# Substitutions in an antibody Fv against a phage tail terminator protein

A surface that mixes exposed backbone, nonpolar patches and scattered charges makes competing demands on a binder, which must cover the nonpolar parts without leaving polar groups buried and unpaired. The site studied here, on a phage tail terminator family protein from Allisonella, posed that problem with helices beside loops rich in glycine, alanine and proline.

Target sequence: MINTILQGVVDALYSLYGGAIPIYTSQQKQGFEAPCFFVEFIDSQLIPELKGHYVRNLSFQISYITTFDEGDSVDYKDLYAQLAPLELGLETLKLRTGDIIRGEDISSTIDEALHIHITYPDRFYIPPTKGAFMETLKQSQHVKED

Starting antibody Fv: VH: QVQLQQSGPGLVKPSGTLSLTCAVSGAPMKRLQYWSWVRQSPGRGLEWIGGILLGGSSYYSPSLKSRVTMSVDQPKNQFSLHLTSVTAADTAVYYCARLGYEESYWGQGTLVTVSS VL: DIQLTQSPSSLSVSVGDRVTITCRASQAIDNLLAWYQQKPGKAPKLLLYAADLLQSGVPSRFSGSGSGTDFTLTISSLQPEDFATYYCQHIGRYVFFGGGTKVEIK

A model of the two together, with the target as the first chain:
Amino acid sequence: MINTILQGVVDALYSLYGGAIPIYTSQQKQGFEAPCFFVEFIDSQLIPELKGHYVRNLSFQISYITTFDEGDSVDYKDLYAQLAPLELGLETLKLRTGDIIRGEDISSTIDEALHIHITYPDRFYIPPTKGAFMETLKQSQHVKED
Amino acid sequence: QVQLQQSGPGLVKPSGTLSLTCAVSGAPMKRLQYWSWVRQSPGRGLEWIGGILLGGSSYYSPSLKSRVTMSVDQPKNQFSLHLTSVTAADTAVYYCARLGYEESYWGQGTLVTVSS
Amino acid sequence: DIQLTQSPSSLSVSVGDRVTITCRASQAIDNLLAWYQQKPGKAPKLLLYAADLLQSGVPSRFSGSGSGTDFTLTISSLQPEDFATYYCQHIGRYVFFGGGTKVEIK
Repeated sequence: MINTILQGVVDALYSLYGGAIPIYTSQQKQGFEAPCFFVEFIDSQLIPELKGHYVRNLSFQISYITTFDEGDSVDYKDLYAQLAPLELGLETLKLRTGDIIRGEDISSTIDEALHIHITYPDRFYIPPTKGAFMETLKQSQHVKED
Repeated sequence: QVQLQQSGPGLVKPSGTLSLTCAVSGAPMKRLQYWSWVRQSPGRGLEWIGGILLGGSSYYSPSLKSRVTMSVDQPKNQFSLHLTSVTAADTAVYYCARLGYEESYWGQGTLVTVSS
Repeated sequence: DIQLTQSPSSLSVSVGDRVTITCRASQAIDNLLAWYQQKPGKAPKLLLYAADLLQSGVPSRFSGSGSGTDFTLTISSLQPEDFATYYCQHIGRYVFFGGGTKVEIK
């Protein structure tokens, strides 16, 4: 699922900005050419829910590196200009599976680059074992009358 | 509804400069859009000449890089191609285009003939 | 520098035939490959992008496949309006086109 969402983020960036802006998905941050994007998987949080349902919250960071101006200064006007298009454009992903997922906890920070942090939920189901379900029913029958 | 309209002379003398302009209508040109020139010689395939990443750099085909420049006039919503030191090999239909990932927009094409 | 090699360079086919055109990249380009159709006197028209996604309004008889270096455009049942020249394209900061495949009536 992580690679599927990663591809969905890459596809969304291509849809927003076209293919001319490089997108790096590895930790290879040397020899890159600006302007560009870095897309990094950050962490996973697995939350069990009732009856074998799970939510895996998968957090990503998308970093936009702008061109430097003539004084080798960061073009902050460009970083500010891309913030809203990126946040909104990455909120909903159409995955190559055909699924549509919505990002949560969208936040941005700016240092010498624009960083967008987004969490995408991965919901799935693992059927409980029959024995465990039947043991739960037996325990319910032994609950005190009252 | 983005539309691209080309203009410029269709006849250029050898060793001269080929100059074409593409007027964009229906929407303003935006930062980070990629605006390109492509040509097609008679009976041959498509050849990308170069592109401008608006607000960024220009990139040119390595085989043409020494003879090509491109420019943008944002107030007029136009971009231009200049190809110097032309020969008969530069005779082609020239297209301007906005080349994207899931969509592209093309001008009508201009036949430029290099002849004495 | 990326080279896109299309084959065949031309096809002589009949209406209703299944048409297969291949495009090979000189190095891996992931799925960043588009297919264009061009009719005489007209600008190229985008058919497919991302190797296998159909552009809006393109008939479902067109399909694409492949990733990495080897890509295929398929027309499942050729129609009279499909006689044209087809180009594969890779877009990045540098743009590359294949040599083209002319699909002609037999």

All structures and outcomes were computational predictions, untested by experiment. The prefixes H: and L: mark the binder's heavy and light chains, target residues have no prefix, and numbering is sequential along each chain.

In the starting model, H:Leu32 lay against Tyr17, Ile21, Pro35, Tyr64 and Gln82. H:Arg31 paired with Asp75 and Asp78, CDR-H3 met the helix bearing Tyr14 and Ser15, and L:Arg93 engaged Glu33 and the adjoining backbone. Each variant was built on the current lead and compared with it.

## L:G92S

L:G92S in CDR-L3 was predicted to improve binding and became the current lead. Serine, like glycine, only grazed Gly19 and Ala20, so contacts did not explain the gain. Serine may have restrained the loop while adding little bulk.

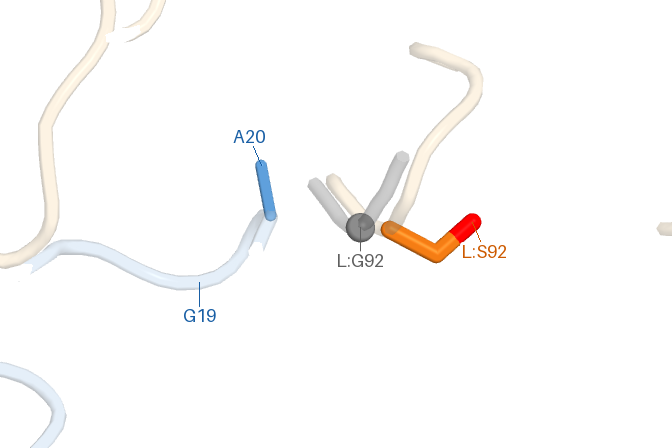
L:G92S beside Gly19 and Ala20, with the old side chain gray, the new one orange and target residues blue. Each close-up shows one of several predicted models, with close polar atoms joined by dashes; a bond that most other predictions lack is treated as absent in the text.

## L:Q55K

L:Q55K ranked better and joined L:Ser92 in the current lead. Neither residue at this CDR-L2 position made steady contact with the target, and a hydrogen bond from H:Tyr59 to Glu33 disappeared. The interface offered no evident reason for the improvement.

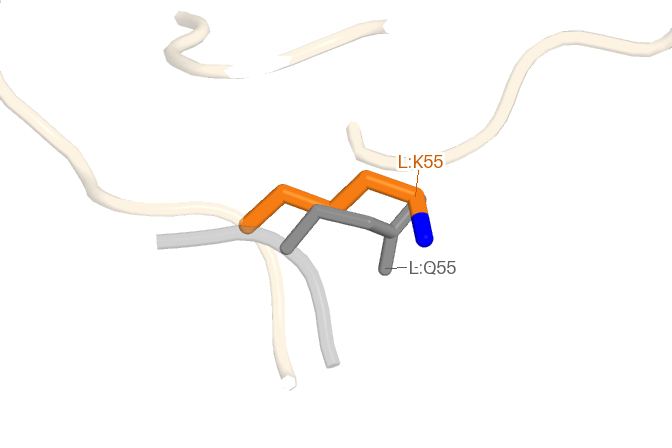
L:Q55K, with no target residue near enough to draw.

## H:L32F

H:L32F in CDR-H1 underperformed in silico. Phenylalanine met the same partners as leucine, but neighboring H:Arg31 lost its salt bridge to Asp75, and L:Ile91 left Gly19. The largely nonpolar patch apparently suited leucine's shape better than a broad, rigid ring.

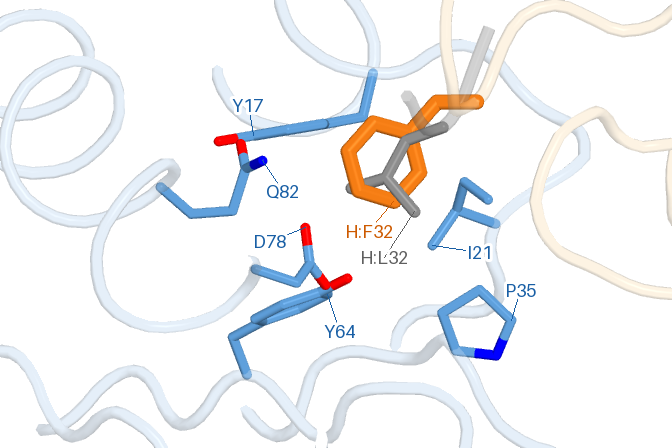
H:L32F among Tyr17, Ile21, Pro35, Tyr64, Asp78 and Gln82.

## L:I91Y

L:I91Y was expected to be a much weaker binder. Isoleucine in CDR-L3 had rested on Gly19. Tyrosine reached Gly18 as well, but L:Leu32 lost Gly19 and L:Arg93 lost its hydrogen bond to the Ala20 backbone. Despite new heavy-chain contacts, the ring seemed too large for a close approach to this loop.

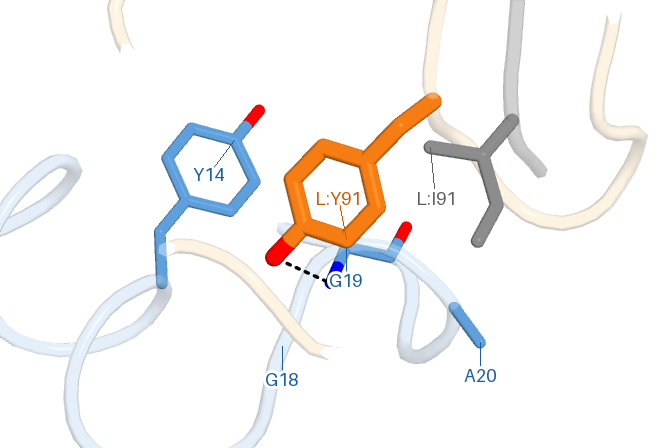
L:I91Y near Tyr14, Gly18, Gly19 and Ala20.

## H:L32E

With H:L32E, the design ranked far worse. Of leucine's partners, glutamate kept only Tyr17, and H:Leu53 came away from Ile21 and Pro35. A carboxylate is costly to strip of water, and this patch probably offered little in return. Leucine stayed.

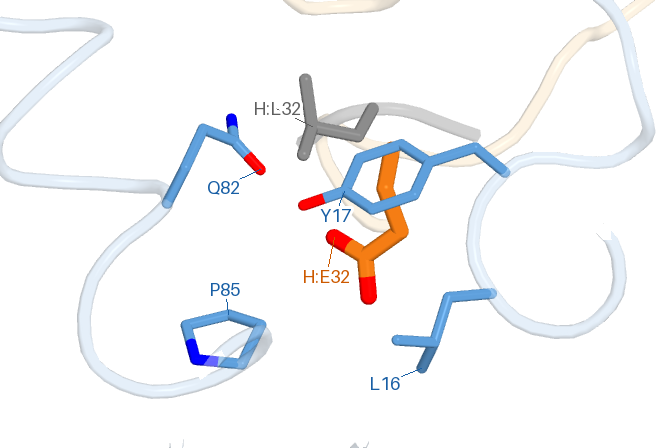
H:L32E with Leu16, Tyr17, Gln82 and Pro85, the old binder superimposed on the new pose.

## H:Y101F

H:Y101F in CDR-H3 left predicted binding essentially unchanged and was not adopted. Phenylalanine preserved the packing against Asp11, Tyr14 and Ser15 but gave up tyrosine's hydrogen bond to Asp11. That bond thus appeared dispensable, perhaps because water could serve the aspartate equally well.

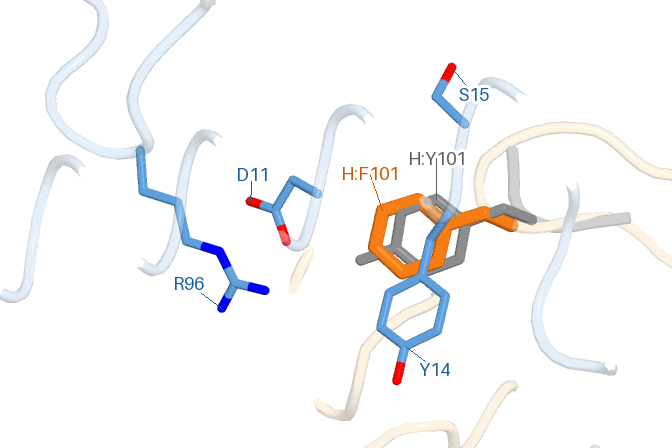
H:Y101F near Asp11, Tyr14, Ser15 and Arg96.

## H:Y34S

H:Y34S ranked about level with the current lead, which kept its tyrosine. The CDR-H1 ring had lain against Ala20, whereas serine scarcely reached it. Covering this methyl group seemed to contribute little.

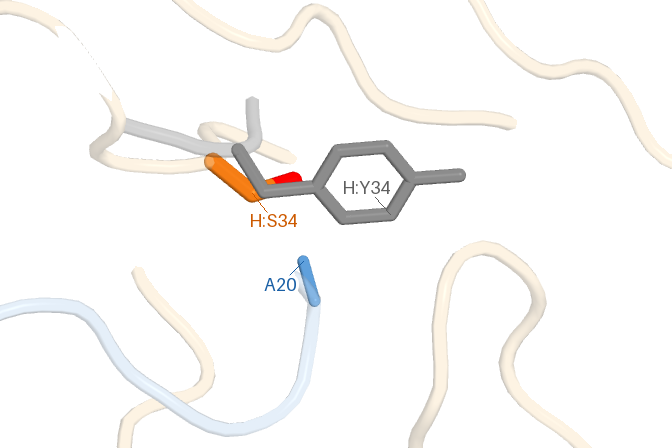
H:Y34S beside Ala20.

## L:A50S

L:A50S made no appreciable difference in silico and was set aside. Alanine in CDR-L2 had only brushed Arg96, while serine formed a hydrogen bond with it. The new bond may merely have replaced comparable ones to water.

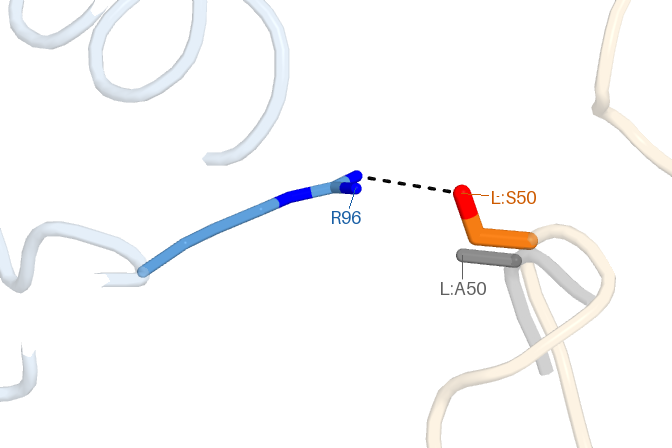
L:A50S beside Arg96.

## L:L53K

L:L53K was predicted to impair binding. Lysine replaced a CDR-L2 leucine that lightly touched Arg96, bringing like charges together, and repulsion was the likely cost. Along the target helix, H:Glu102 no longer packed against Ser15, and H:Tyr101 lost its hydrogen bond to Asp11.

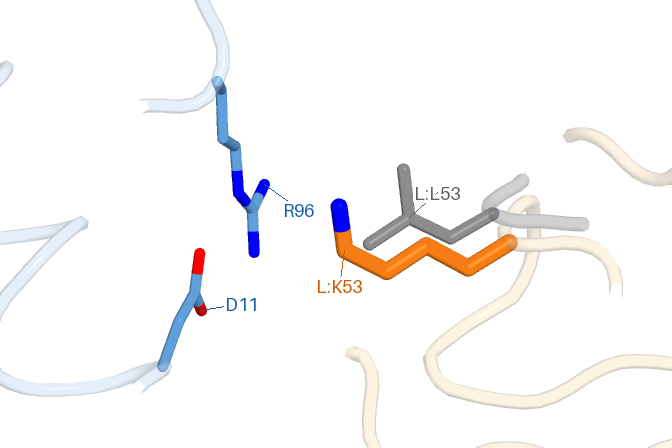
L:L53K near Asp11 and Arg96.

## H:Y34R

H:Y34R underperformed by a wide margin in silico. Arginine still lay against Ala20, but H:Leu32 and H:Leu53 both lost Pro35, and L:Leu32 lost Gly19. Since serine had been tolerated, the fault probably lay in placing a long, charged side chain against an uncharged loop, more than in losing the ring.

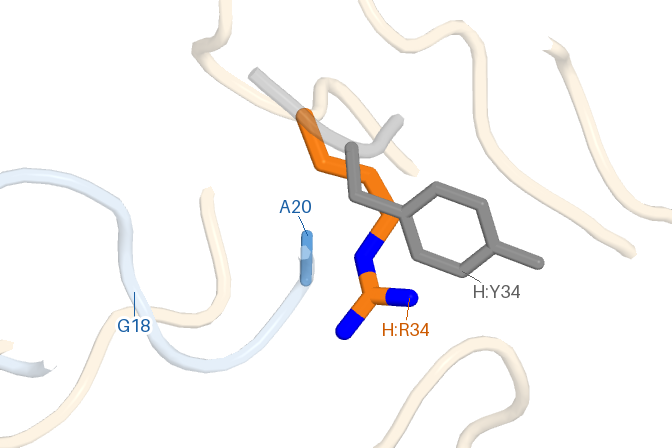
H:Y34R near Gly18 and Ala20.

## L:S92I

A large drop in predicted binding followed L:S92I. Serine had sat lightly by Gly19 and Ala20; isoleucine packed against Tyr14 instead. L:Leu32 and L:Ile91 both lost Gly19, and L:Arg93 lost its bond to the Ala20 backbone. The position seemed to have room for serine but not for a bulkier, branched residue.

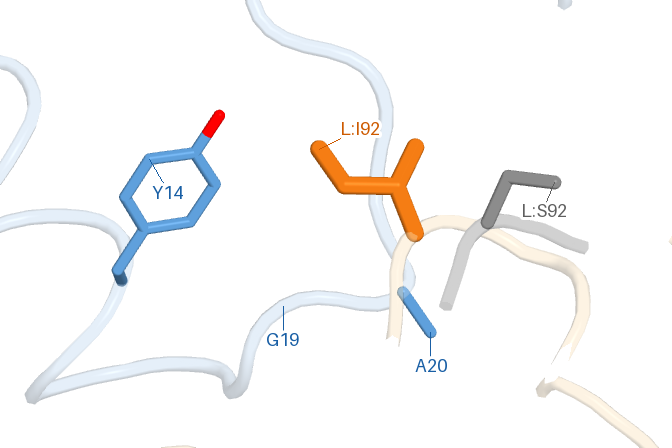
L:S92I near Tyr14, Gly19 and Ala20.

## L:R93W

L:R93W ranked far worse. Arginine in CDR-L3 had combined a salt bridge to Glu33 with hydrogen bonds to the backbone of Ala20, Glu33 and Pro35. Tryptophan packed along Pro22, Glu33, Ala34 and Pro35, but of the polar links only a main-chain bond to Ala20 remained. It plausibly covered backbone groups without satisfying them.

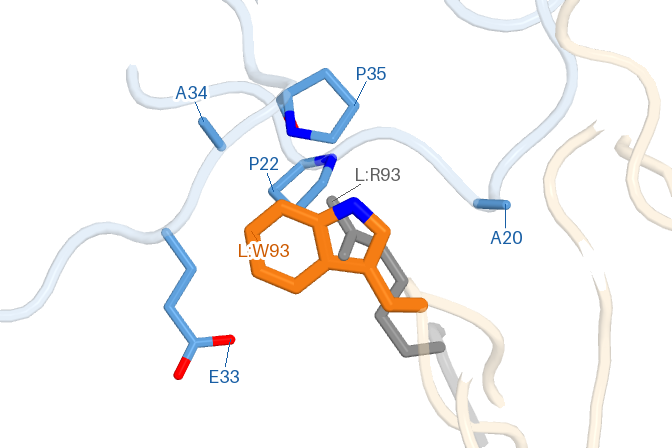
L:R93W among Ala20, Pro22, Glu33, Ala34 and Pro35.

## L:R93Y

L:R93Y performed about as well in silico as the current lead, and arginine was retained. Tyrosine also gave up the salt bridge and packed against Pro22, but unlike tryptophan it hydrogen-bonded to the backbone of Glu33, Ala34 and Pro35. Both aromatics cost H:Leu32 its Pro35 contact, so the backbone bonds more likely explained the difference between them.

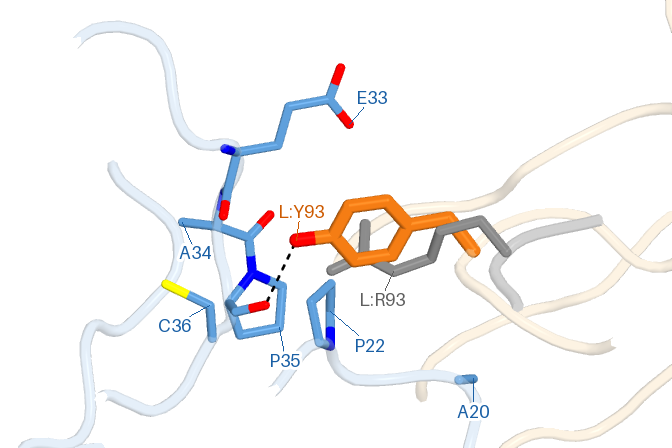
L:R93Y among Ala20, Pro22, Glu33, Ala34, Pro35 and Cys36.

## L:A50L

L:A50L was expected to be a weaker binder. Where alanine had grazed Arg96, leucine pressed against Asp11 and Ser15. H:Tyr101 lost its Ser15 packing and Asp11 bond, and L:Leu32 lost Gly19. Given that serine had been harmless, the extra bulk probably crowded the ring's place on the helix.

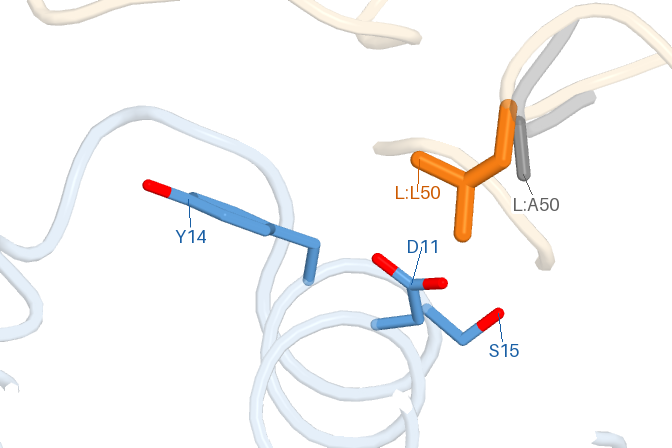
L:A50L with Asp11, Tyr14 and Ser15, the old binder superimposed on the new pose.

## H:G56F

H:G56F outperformed the current lead in silico and replaced it, retaining L:Ser92 and L:Lys55. Glycine in CDR-H2 had made no steady contact, whereas phenylalanine packed against Pro35 and Thr67. L:Arg93 also gained a bond to the Ala34 backbone. Aromatic rings pair well with proline, and this one appeared to fill vacant space without displacing its neighbors.

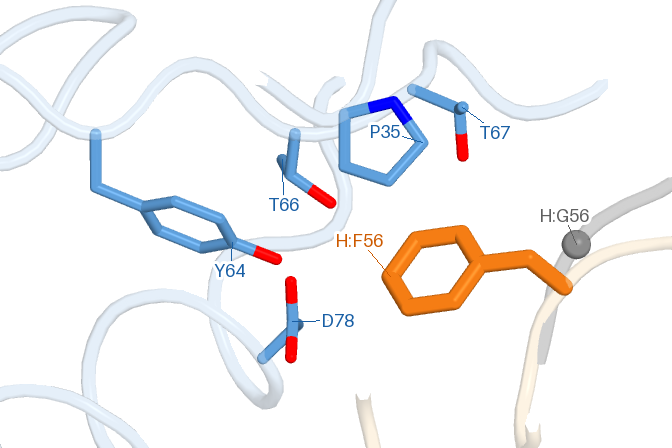
H:G56F near Pro35, Tyr64, Thr66, Thr67 and Asp78.

## L:R93Y revisited

Made on the new lead, L:R93Y ranked worse. Tyrosine again lacked the Glu33 salt bridge, and this time it bonded to the backbone of Glu33 and Pro35 but not Ala34. Packing of H:Leu32 on Tyr64, H:Tyr101 on Asp11 and H:Glu102 on Ser15 was lost, although L:Asp52 gained a salt bridge to Arg96. Tolerance of tyrosine thus seemed to depend on H:56, perhaps because both positions engaged Pro35.

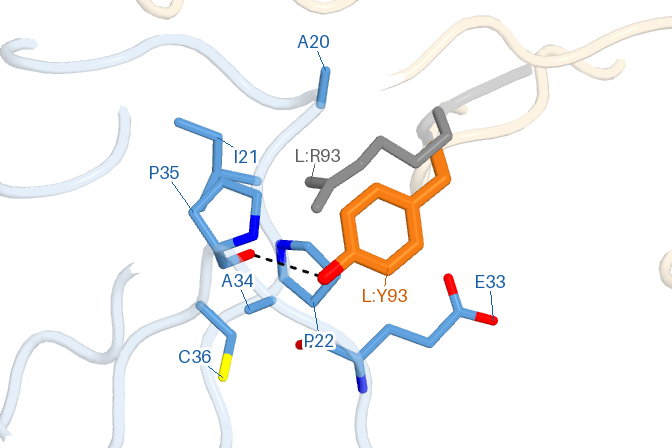
L:R93Y among Ala20, Ile21, Pro22, Glu33, Ala34, Pro35 and Cys36.

## H:E102R

H:E102R was predicted to impair binding severely. Glutamate in CDR-H3 had packed against Ser15 and formed a hydrogen bond with it. With arginine, the complex could not be modelled reliably, leaving no contacts to interpret. Reversed charge and greater length were both possible causes.

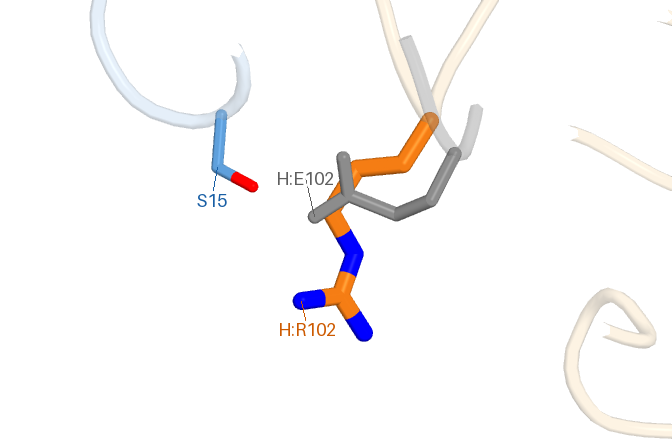
H:E102R beside Ser15.

## The resulting design

The best design combined L:G92S/L:Q55K/H:G56F. It ranked far better than the starting Fv, and its interface was predicted with confidence.

Final Fv: VH: QVQLQQSGPGLVKPSGTLSLTCAVSGAPMKRLQYWSWVRQSPGRGLEWIGGILLGFSSYYSPSLKSRVTMSVDQPKNQFSLHLTSVTAADTAVYYCARLGYEESYWGQGTLVTVSS VL: DIQLTQSPSSLSVSVGDRVTITCRASQAIDNLLAWYQQKPGKAPKLLLYAADLLKSGVPSRFSGSGSGTDFTLTISSLQPEDFATYYCQHISRYVFFGGGTKVEIK

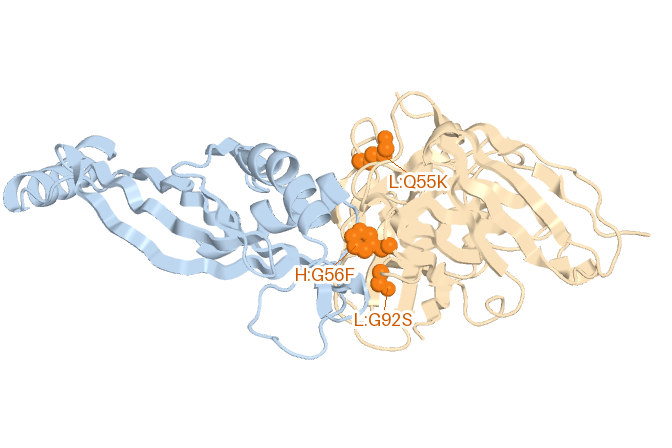
The whole final complex, with the target pale blue, the binder pale orange and side chains that differ from the start as orange spheres.

## What this target wants from a binder

The predictions favored nonpolar cover around Pro35: leucine at H:32, which also met Tyr17, Tyr64 and Gln82, supported by H:Leu53 and a phenylalanine at H:56. The backbone around Pro35 called for hydrogen-bond donors, most consistently supplied by L:Arg93, which also paired with Glu33. H:Arg31 kept its salt bridges to Asp75 and Asp78, though it was never varied.

Along the Tyr14 helix, either tyrosine or phenylalanine served at H:101, while glutamate was strongly preferred to arginine at H:102. Beside Gly19 and Ala20, the models favored isoleucine at L:91 and a small serine at L:92. Lysine at L:55 was favored for reasons the contacts did not reveal.

The predictions argued against added bulk at L:50, L:91 and L:92, a ring or an acid at H:32, and tryptophan at L:93. They also disfavored positive charge at H:34 and at L:53, facing Arg96. New contacts often came at the expense of established ones, and phenylalanine fared best where it added packing and left the rest in place.